Biochemist: Which surface of the target does this nanobody cover? The target is a SAM-dependent methyltransferase from a Bacillota bacterium.

Its sequence is: MAPIGYVENSFLHPDEIPGRYKDSLSRIILRPDLEEGLYRLEEEERIIVIGYLHQARGYTLKEERRGRGNEVYGVFACRSPRRPNPVSLSVAELVRVEGSVLTVRGLDLINGTPVLDIKTVMPRENP

The starting nanobody is: QVQLQESGGGLVQAGGSLRLSCAASGNTVSLPYMGWYRQAPGKEREFVAAIFLGGITDYADSVKGRFTISRDNAKNTVYLQMNSLKPEDTAVYYCASGFGRYWGQGTQVTVSS

The two are predicted to dock like this:
């Protein structure tokens, strides 16, 4: 599976994310030959960004969650990055579409994160 | 703003091997995607191989199994190992970043029969 793009922003390490990402802009740099696939995406206020967490190493099937008082959860019952395929799901505000480049706000992915797919937050029904 | 410099091209007999290098300097924001394209005389430039940060790779069907792309992030350098070369691989090979938004000047590869 080949990524369709990558994240461009000022966040170089995952520990930079929690404190300030909600107001920060990021760019998603897509393959130029995919530009036609963005037709009418600018009508969406928010989009889903499917990423590959390229710095994640290994996985575990159960782990303690720090925010849950040492409760143990299965990896599919939480959003731990230490999962068999380290695929992320992020919702971000769509600020603008310029050619094959998206500007988004509130993306929780670091610079260079490969992007696998873009989806609308709500599926469109058949016309 | 990124500068891309290719090296390693030359003349090789069919069945032989070459290793291309591309060193990047300057503004590095486009380096999460680095790749190789090629252009033979009279043809359009075509995709050869790419590598994303984290090691994900992609190859054109015509080079799969013969070419290997790799990168050294500490040196901001990407490599293309070309094995089992054929005369139809003859082209100018270009290093690119940002999905072809930035280009090097190219290096000539000539494969003789």
């Amino acid at each position: 599976m080949a990524p369709i793009g990558y994240v461009e922003n000022s966040f170089l390490h995952p520990d930079e994310i929690p404190g300030r990402y909600k107001d920060s802009l990021s760019r998603i740099i897509l393959r130029p030959d995919l530009e036609e696939g963005l037709y009418r995406l600018e009508e969406e206020e928010r989009i889903i960004v499917i990423g590959y967490l390229h710095q994640a190493r290994g996985y575990t099937l159960k782990e303690e969650r720090r925010g849950r008082g040492n409760e143990v959860y299965g990896v599919f019952a939480c959003r731990s990055p230490r999962r068999p395929n380290p695929v992320s799901l992020s919702v971000a505000e769509l600020v603008r579409v310029e050619g094959s480049v998206l500007t988004v706000r509130g993306l929780d992915l670091i610079n260079g994160t490969p992007v696998l797919d873009i989806k609308t937050v709500m599926p469109r029904e058949n016309p | 703003q990124v500068q891309l410099q290719e090296s390693g091209g030359g003349l090789v007999q069919a069945g032989g091997s070459l290793r291309l290098s591309c060193a990047a300097s300057g503004n590095t924001v486009s380096l999460p995607y680095m790749g190789w394209y090629r252009q033979a005389p009279g043809k359009e430039r075509e995709f050869v191989a790419a590598i994303f940060l984290g090691g994900i790779t992609d190859y054109a069907d015509s080079v799969k199994g013969r070419f290997t792309i790799s990168r050294d992030n500490a040196k901001n350098t990407v490599y293309l190992q070309m094995n089992s070369l054929k005369p139809e691989d003859t082209a100018v090979y270009y290093c690119a970043s940002g999905f072809g938004r930035y280009w090097g000047q190219g290096t000539q590869v000539t494969v003789s029969s």

Structural biologist: It covers a patch made mostly of strands and loops, including target Pro3, Gly5, Tyr6, Glu8, Ile29 through Pro32, Tyr52, His54, Gly112 and Pro114. All the complexes are modelled, and every binding outcome is a prediction from them, not a measurement. Numbering runs sequentially along each chain, without an antibody scheme.

Biochemist: What would you anticipate from isoleucine in place of Phe99, in the binder's CDR3?

Structural biologist: A large decline in predicted binding. Phe99 nestles against target Gly5, Tyr6, Ile29, Leu30, Arg31 and Pro32, while the isoleucine design has no reliable placement. A short, branched side chain probably cannot cover the same surface as a broad ring.

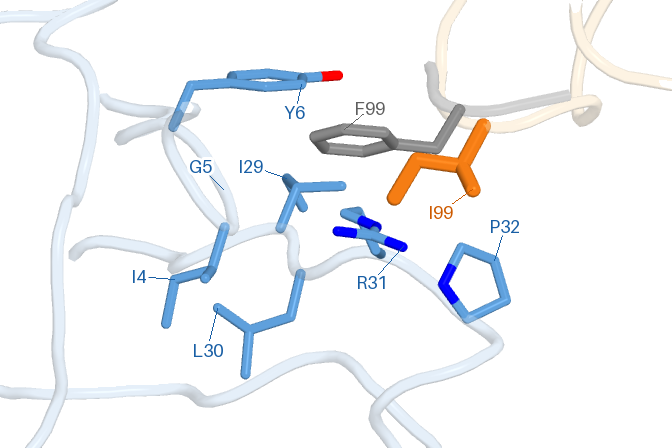
Isoleucine (orange) in place of binder Phe99 (gray), overlaid on the earlier pose, with target residues including Tyr6 and Ile29 in blue. Dashes in these pictures mark polar contacts in a single prediction; some don't hold up in repeat predictions, and the text doesn't count them.

Biochemist: Up, down or flat: how does phenylalanine in place of binder Asp58 affect binding?

Structural biologist: Sharply down, by prediction. This CDR2 aspartate rests against target Ala2, and with phenylalanine the complex becomes uncertain. Trading a small charged group for a bulky ring may be awkward beside the target's amino terminus.

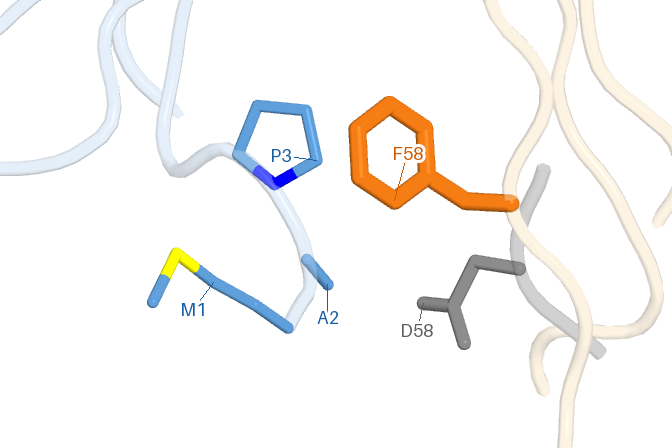
Phenylalanine in place of binder Asp58, with target Met1, Ala2 and Pro3.

Biochemist: Is complex formation favoured or disfavoured by glycine in place of Ser30, in CDR1?

Structural biologist: Neither; predicted binding is about the same. Serine grazes target Tyr6, whereas glycine grazes target Asn111. Binder Val29 leaves target Glu8, and binder Arg101 nears the similarly charged target Arg27, apparently with little net effect. Serine stays.

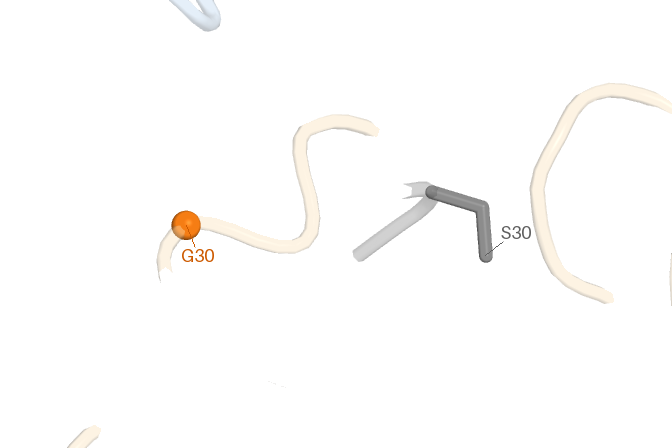
Glycine in place of binder Ser30, with the old binder overlaid on the new pose.

Biochemist: What would you expect from leucine in place of binder Phe99?

Structural biologist: A predicted decline. The ring's contacts around target Tyr6 and Ile29 give way to an uncertain pose. Leucine is also hydrophobic, so greasiness alone seems insufficient here.

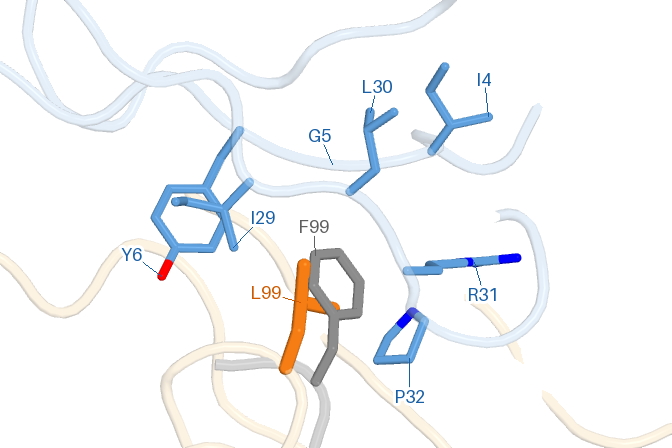
Leucine in place of binder Phe99, with target Gly5, Tyr6 and Ile29 through Pro32.

Biochemist: Does binding go up, go down or stay flat with serine in place of Arg101, in CDR3?

Structural biologist: It is predicted to stay about flat. Arginine hydrogen-bonds to target Ser100 and the backbone of target Leu30, while serine finds no lasting partner. Binder Val29 also loses target Glu8. Those bonds may add little because water competes for them. The mutation is not kept.

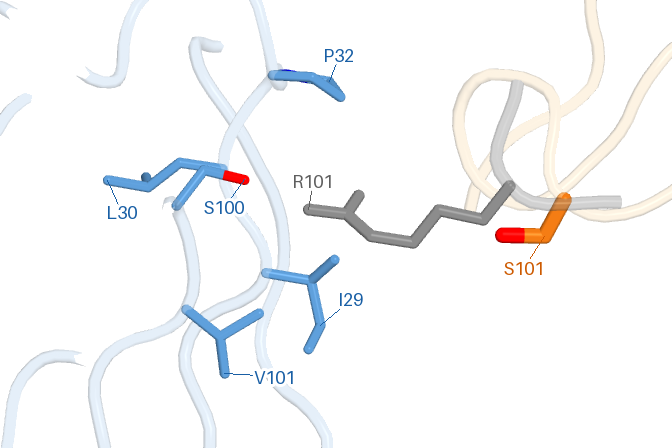
Serine in place of binder Arg101, with target Leu30, Pro32 and Ser100.

Biochemist: Does glycine in place of binder Phe99 favour or disfavour the complex?

Structural biologist: It is computed to disfavour it. No side chain remains to lie against target Tyr6 and its neighbours, and no dependable pose emerges. Yet isoleucine fares worse, so lost volume is unlikely to be the whole explanation.

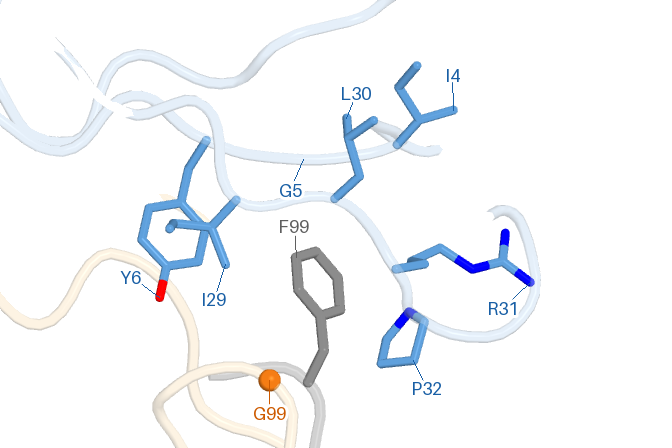
Glycine in place of binder Phe99, overlaid on the earlier pose, with target Tyr6, Ile29 and Pro32.

Biochemist: If you tried serine in place of Ile56, in CDR2, what would you anticipate?

Structural biologist: A steep decline in modelled binding. Isoleucine sits against target Pro3, Tyr52 and Pro114, and the serine design cannot be placed with confidence. Those three rings offer a largely nonpolar surface, which a small hydroxyl side chain probably covers poorly.

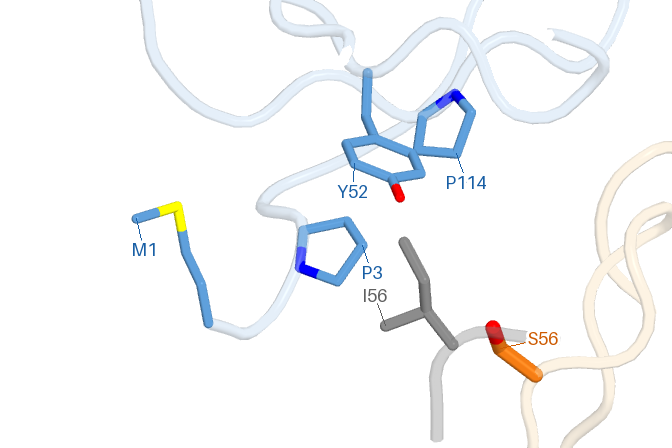
Serine in place of binder Ile56, with target Pro3, Tyr52 and Pro114.

Biochemist: Up, down or flat for glycine in place of the binder's own Pro32, in CDR1?

Structural biologist: Up, in the prediction. Proline presses on target Tyr6 and Gly112, which glycine only brushes. However, binder Ser30 gains a backbone hydrogen bond to target Tyr6, and binder Arg101 forms a salt bridge with target Glu8, although it also approaches target Arg27. Binder Ile56 and Asp58 lose target Pro114 and Ala2, respectively. Removing proline's backbone constraint may let the loop settle more comfortably. This becomes the best design so far, and Gly32 carries forward.

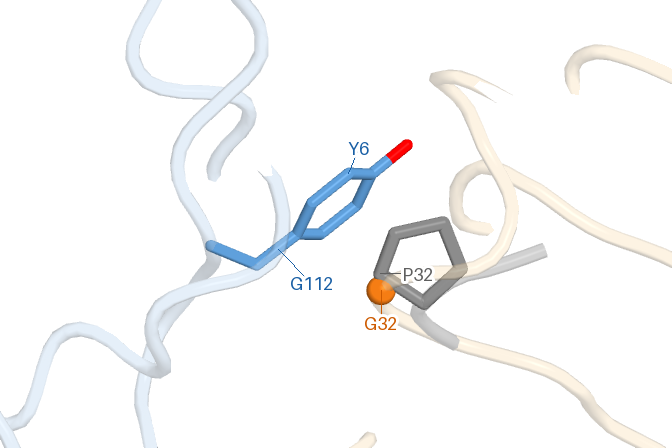
Glycine in place of binder Pro32, with target Tyr6 and Gly112.

Biochemist: On that background, is the complex favoured by methionine in place of binder Phe99?

Structural biologist: It is predicted to be disfavoured. Methionine keeps the ring's partners except target Pro32. Binder Phe52, Ile56 and Asp58 pick up target Gly5, Pro114 and Ala2, respectively, without making up the difference. A flexible chain seems a poor substitute for a flat, rigid face.

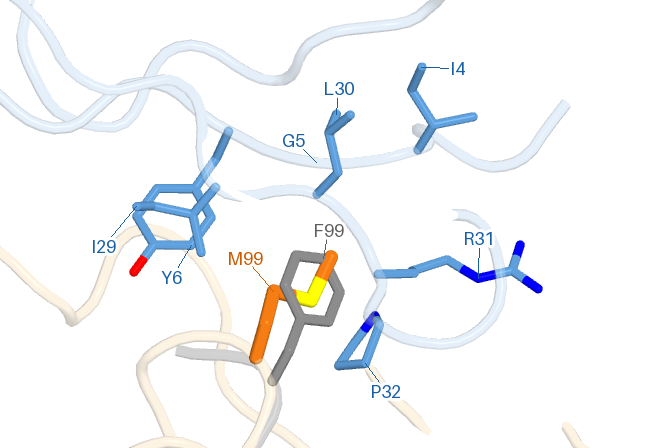
Methionine in place of binder Phe99, with target Gly5, Tyr6 and Ile29 through Pro32.

Biochemist: What would you expect from isoleucine in place of binder Phe99, now that Gly32 is present?

Structural biologist: Again a large predicted decline. Where phenylalanine reaches from target Tyr6 to Pro32, isoleucine yields no trustworthy pose. The altered CDR1 does not appear to relax the preference for the ring.

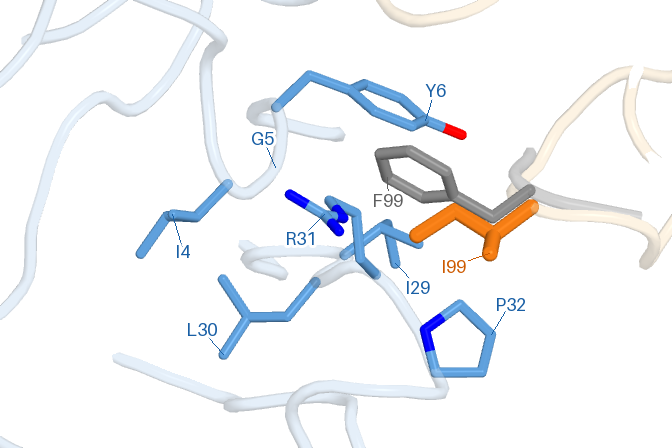
Isoleucine in place of binder Phe99, overlaid on the earlier design's pose, with target Tyr6, Ile29 and Pro32.

Biochemist: Is binding up, down or flat with alanine in place of Gly98, in CDR3?

Structural biologist: Predicted binding is up. Both residues only skim target Tyr6 and Ile29, and the salt bridge from binder Arg101 to target Glu8 disappears, so the contacts do not explain the gain. Alanine restricts the backbone more than glycine and might steady the neighbouring Phe99. Ala98 joins Gly32 in the best design so far.

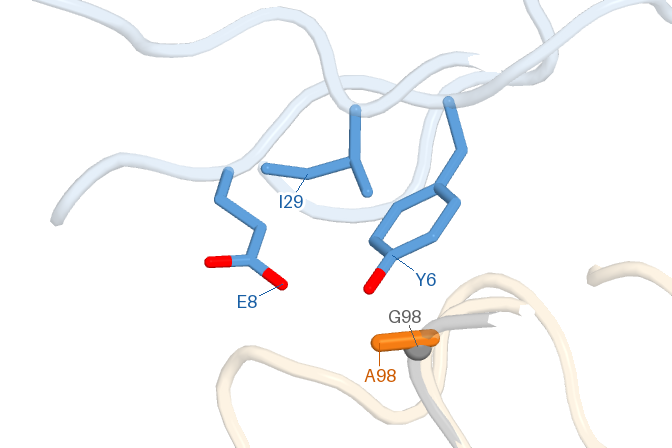
Alanine in place of binder Gly98, with target Tyr6, Glu8 and Ile29.

Biochemist: Is complex formation favoured or disfavoured by isoleucine in place of Leu53, in CDR2?

Structural biologist: Strongly disfavoured, as modelled. Both isomers lie against target His54 and Gly112, and binder Phe52 and Ile56 even gain contact with target Pro114. That leaves the loss unexplained, though branching closer to the backbone may fit this turn badly.

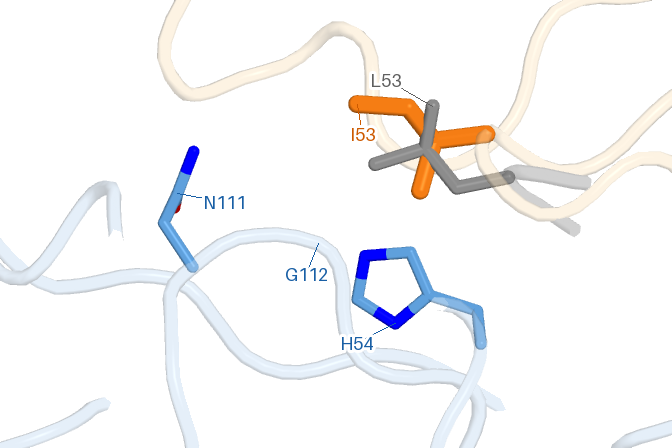
Isoleucine in place of binder Leu53, with target His54, Asn111 and Gly112.

Biochemist: What do you anticipate for valine in place of binder Leu53?

Structural biologist: A decline in computed binding. Valine also reaches target His54 and Gly112, so the partners are unchanged. Like isoleucine, it branches at the beta carbon, which supports the idea that leucine's shape matters.

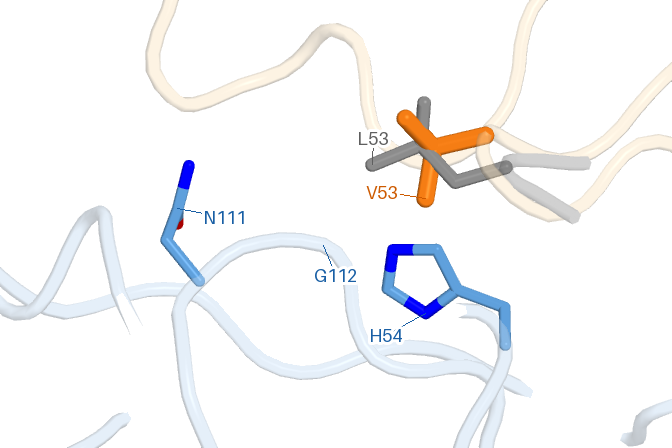
Valine in place of binder Leu53, with target His54, Asn111 and Gly112.

Biochemist: Up, down or flat with isoleucine in place of Thr28, in CDR1?

Structural biologist: Far down, by prediction. Neither residue holds a persistent contact with the target, and binder Ile56 regains target Pro114, so the interface offers no clear cause. Threonine's hydroxyl might help the loop keep its shape or suit an exposed position.

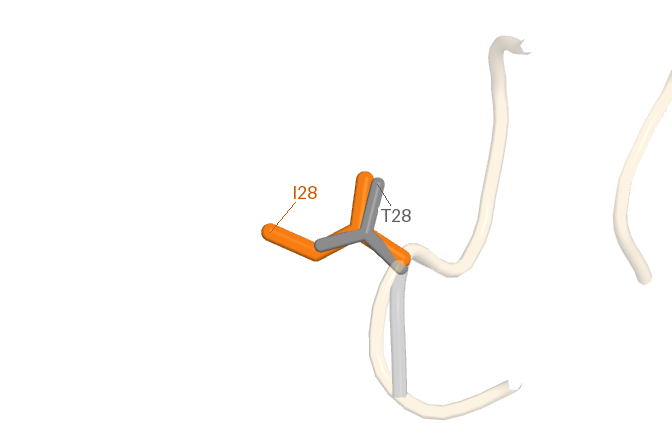
Isoleucine in place of binder Thr28, with no target residue near enough to show.

Biochemist: Does glutamate in place of binder Ser30 favour or disfavour the complex?

Structural biologist: It is expected to disfavour it heavily. Ser30 now makes a backbone hydrogen bond to target Tyr6, and with glutamate the pose is unresolved. Since glycine is tolerated in the starting design, added bulk or negative charge near target Glu8 is a likelier cause than the missing hydroxyl.

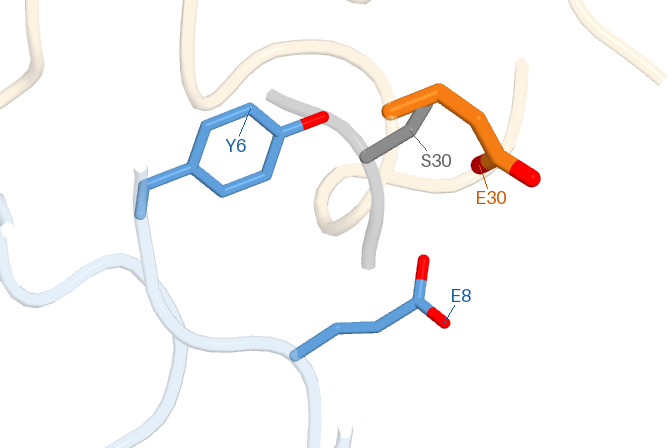
Glutamate in place of binder Ser30, with target Tyr6 and Glu8.

Biochemist: What outcome would you expect from phenylalanine in place of binder Ile56?

Structural biologist: A predicted improvement. In the best design so far, isoleucine meets target Pro3 and Tyr52. Phenylalanine keeps both and extends to target Pro114 and Leu116. Binder Val29 also regains target Glu8, and binder Phe52 reaches target Gly5. The larger ring plausibly fills this nonpolar patch more completely, consistent with serine's poor showing. Phe56 is carried forward.

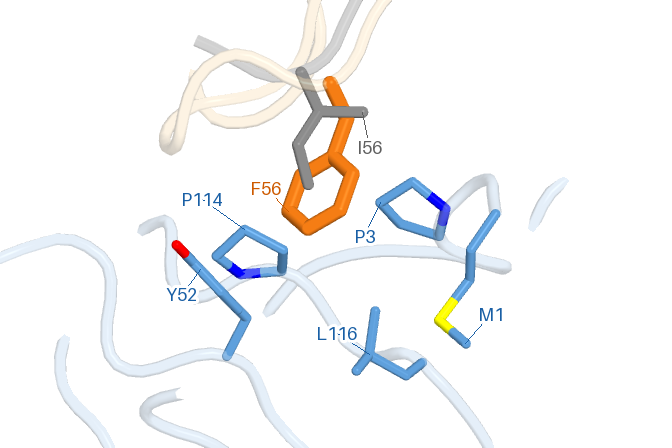
Phenylalanine in place of binder Ile56, with target Pro3, Tyr52, Pro114 and Leu116.

Biochemist: Up, down or flat for tyrosine in place of that Phe56?

Structural biologist: Down, in modelled binding. Tyrosine keeps target Pro3 but trades Tyr52, Pro114 and Leu116 for the target's Met1 and Ala2. Binder Val29 adds packing against target Asn111. The extra hydroxyl may be costly to bury, pushing the ring out of the nonpolar patch. Phenylalanine stays.

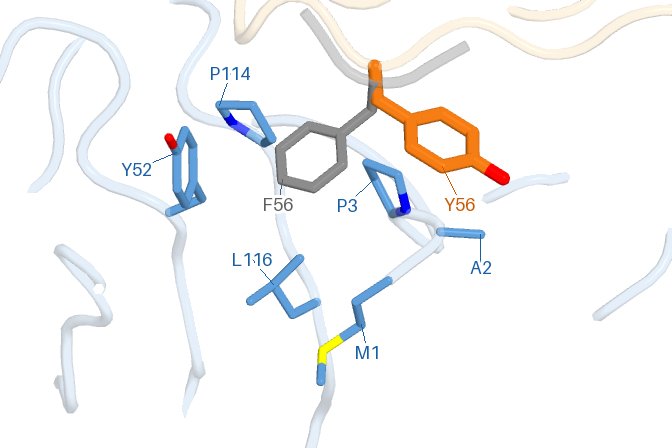
Tyrosine in place of binder Phe56, with target Met1, Ala2, Pro3, Tyr52, Pro114 and Leu116.

Biochemist: Which design is best overall?

Structural biologist: The one with glycine in place of binder Pro32, phenylalanine in place of Ile56 and alanine in place of Gly98. It is predicted to bind far better than the starting nanobody, with a confidently modelled interface.

Its sequence is: QVQLQESGGGLVQAGGSLRLSCAASGNTVSLGYMGWYRQAPGKEREFVAAIFLGGFTDYADSVKGRFTISRDNAKNTVYLQMNSLKPEDTAVYYCASAFGRYWGQGTQVTVSS

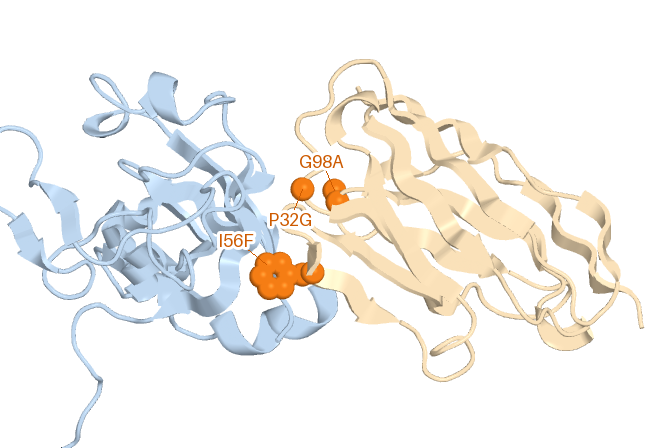
The whole final complex, with the target pale blue, the binder pale orange and the side chains that differ from the start as orange spheres.

Biochemist: So what does this target want from a binder?

Structural biologist: The predictions favour hydrophobic side chains of particular shapes. Binder Phe99 lays a broad ring against target Gly5, Tyr6 and Ile29 through Pro32. Binder Phe56 covers target Pro3, Tyr52, Pro114 and Leu116, and binder Leu53 fits against target His54 and Gly112. Binder Tyr33 and Phe52 add aromatic contacts, though no mutation tests them.

Around these, the predictions favour small binder residues: Gly32, Ala98 and an uncharged Ser30. In that arrangement, binder Val29 and Ser30 make backbone hydrogen bonds to target Asn111 and Tyr6, respectively. The polar contacts of binder Arg101 appear dispensable.

In the binder, they argue against aliphatic residues, methionine or glycine at 99, serine or tyrosine at 56, beta branching at 53, glutamate at 30, isoleucine at 28 and phenylalanine at 58. Extra hydrophobic bulk seems to help only where its shape matches the target's surface.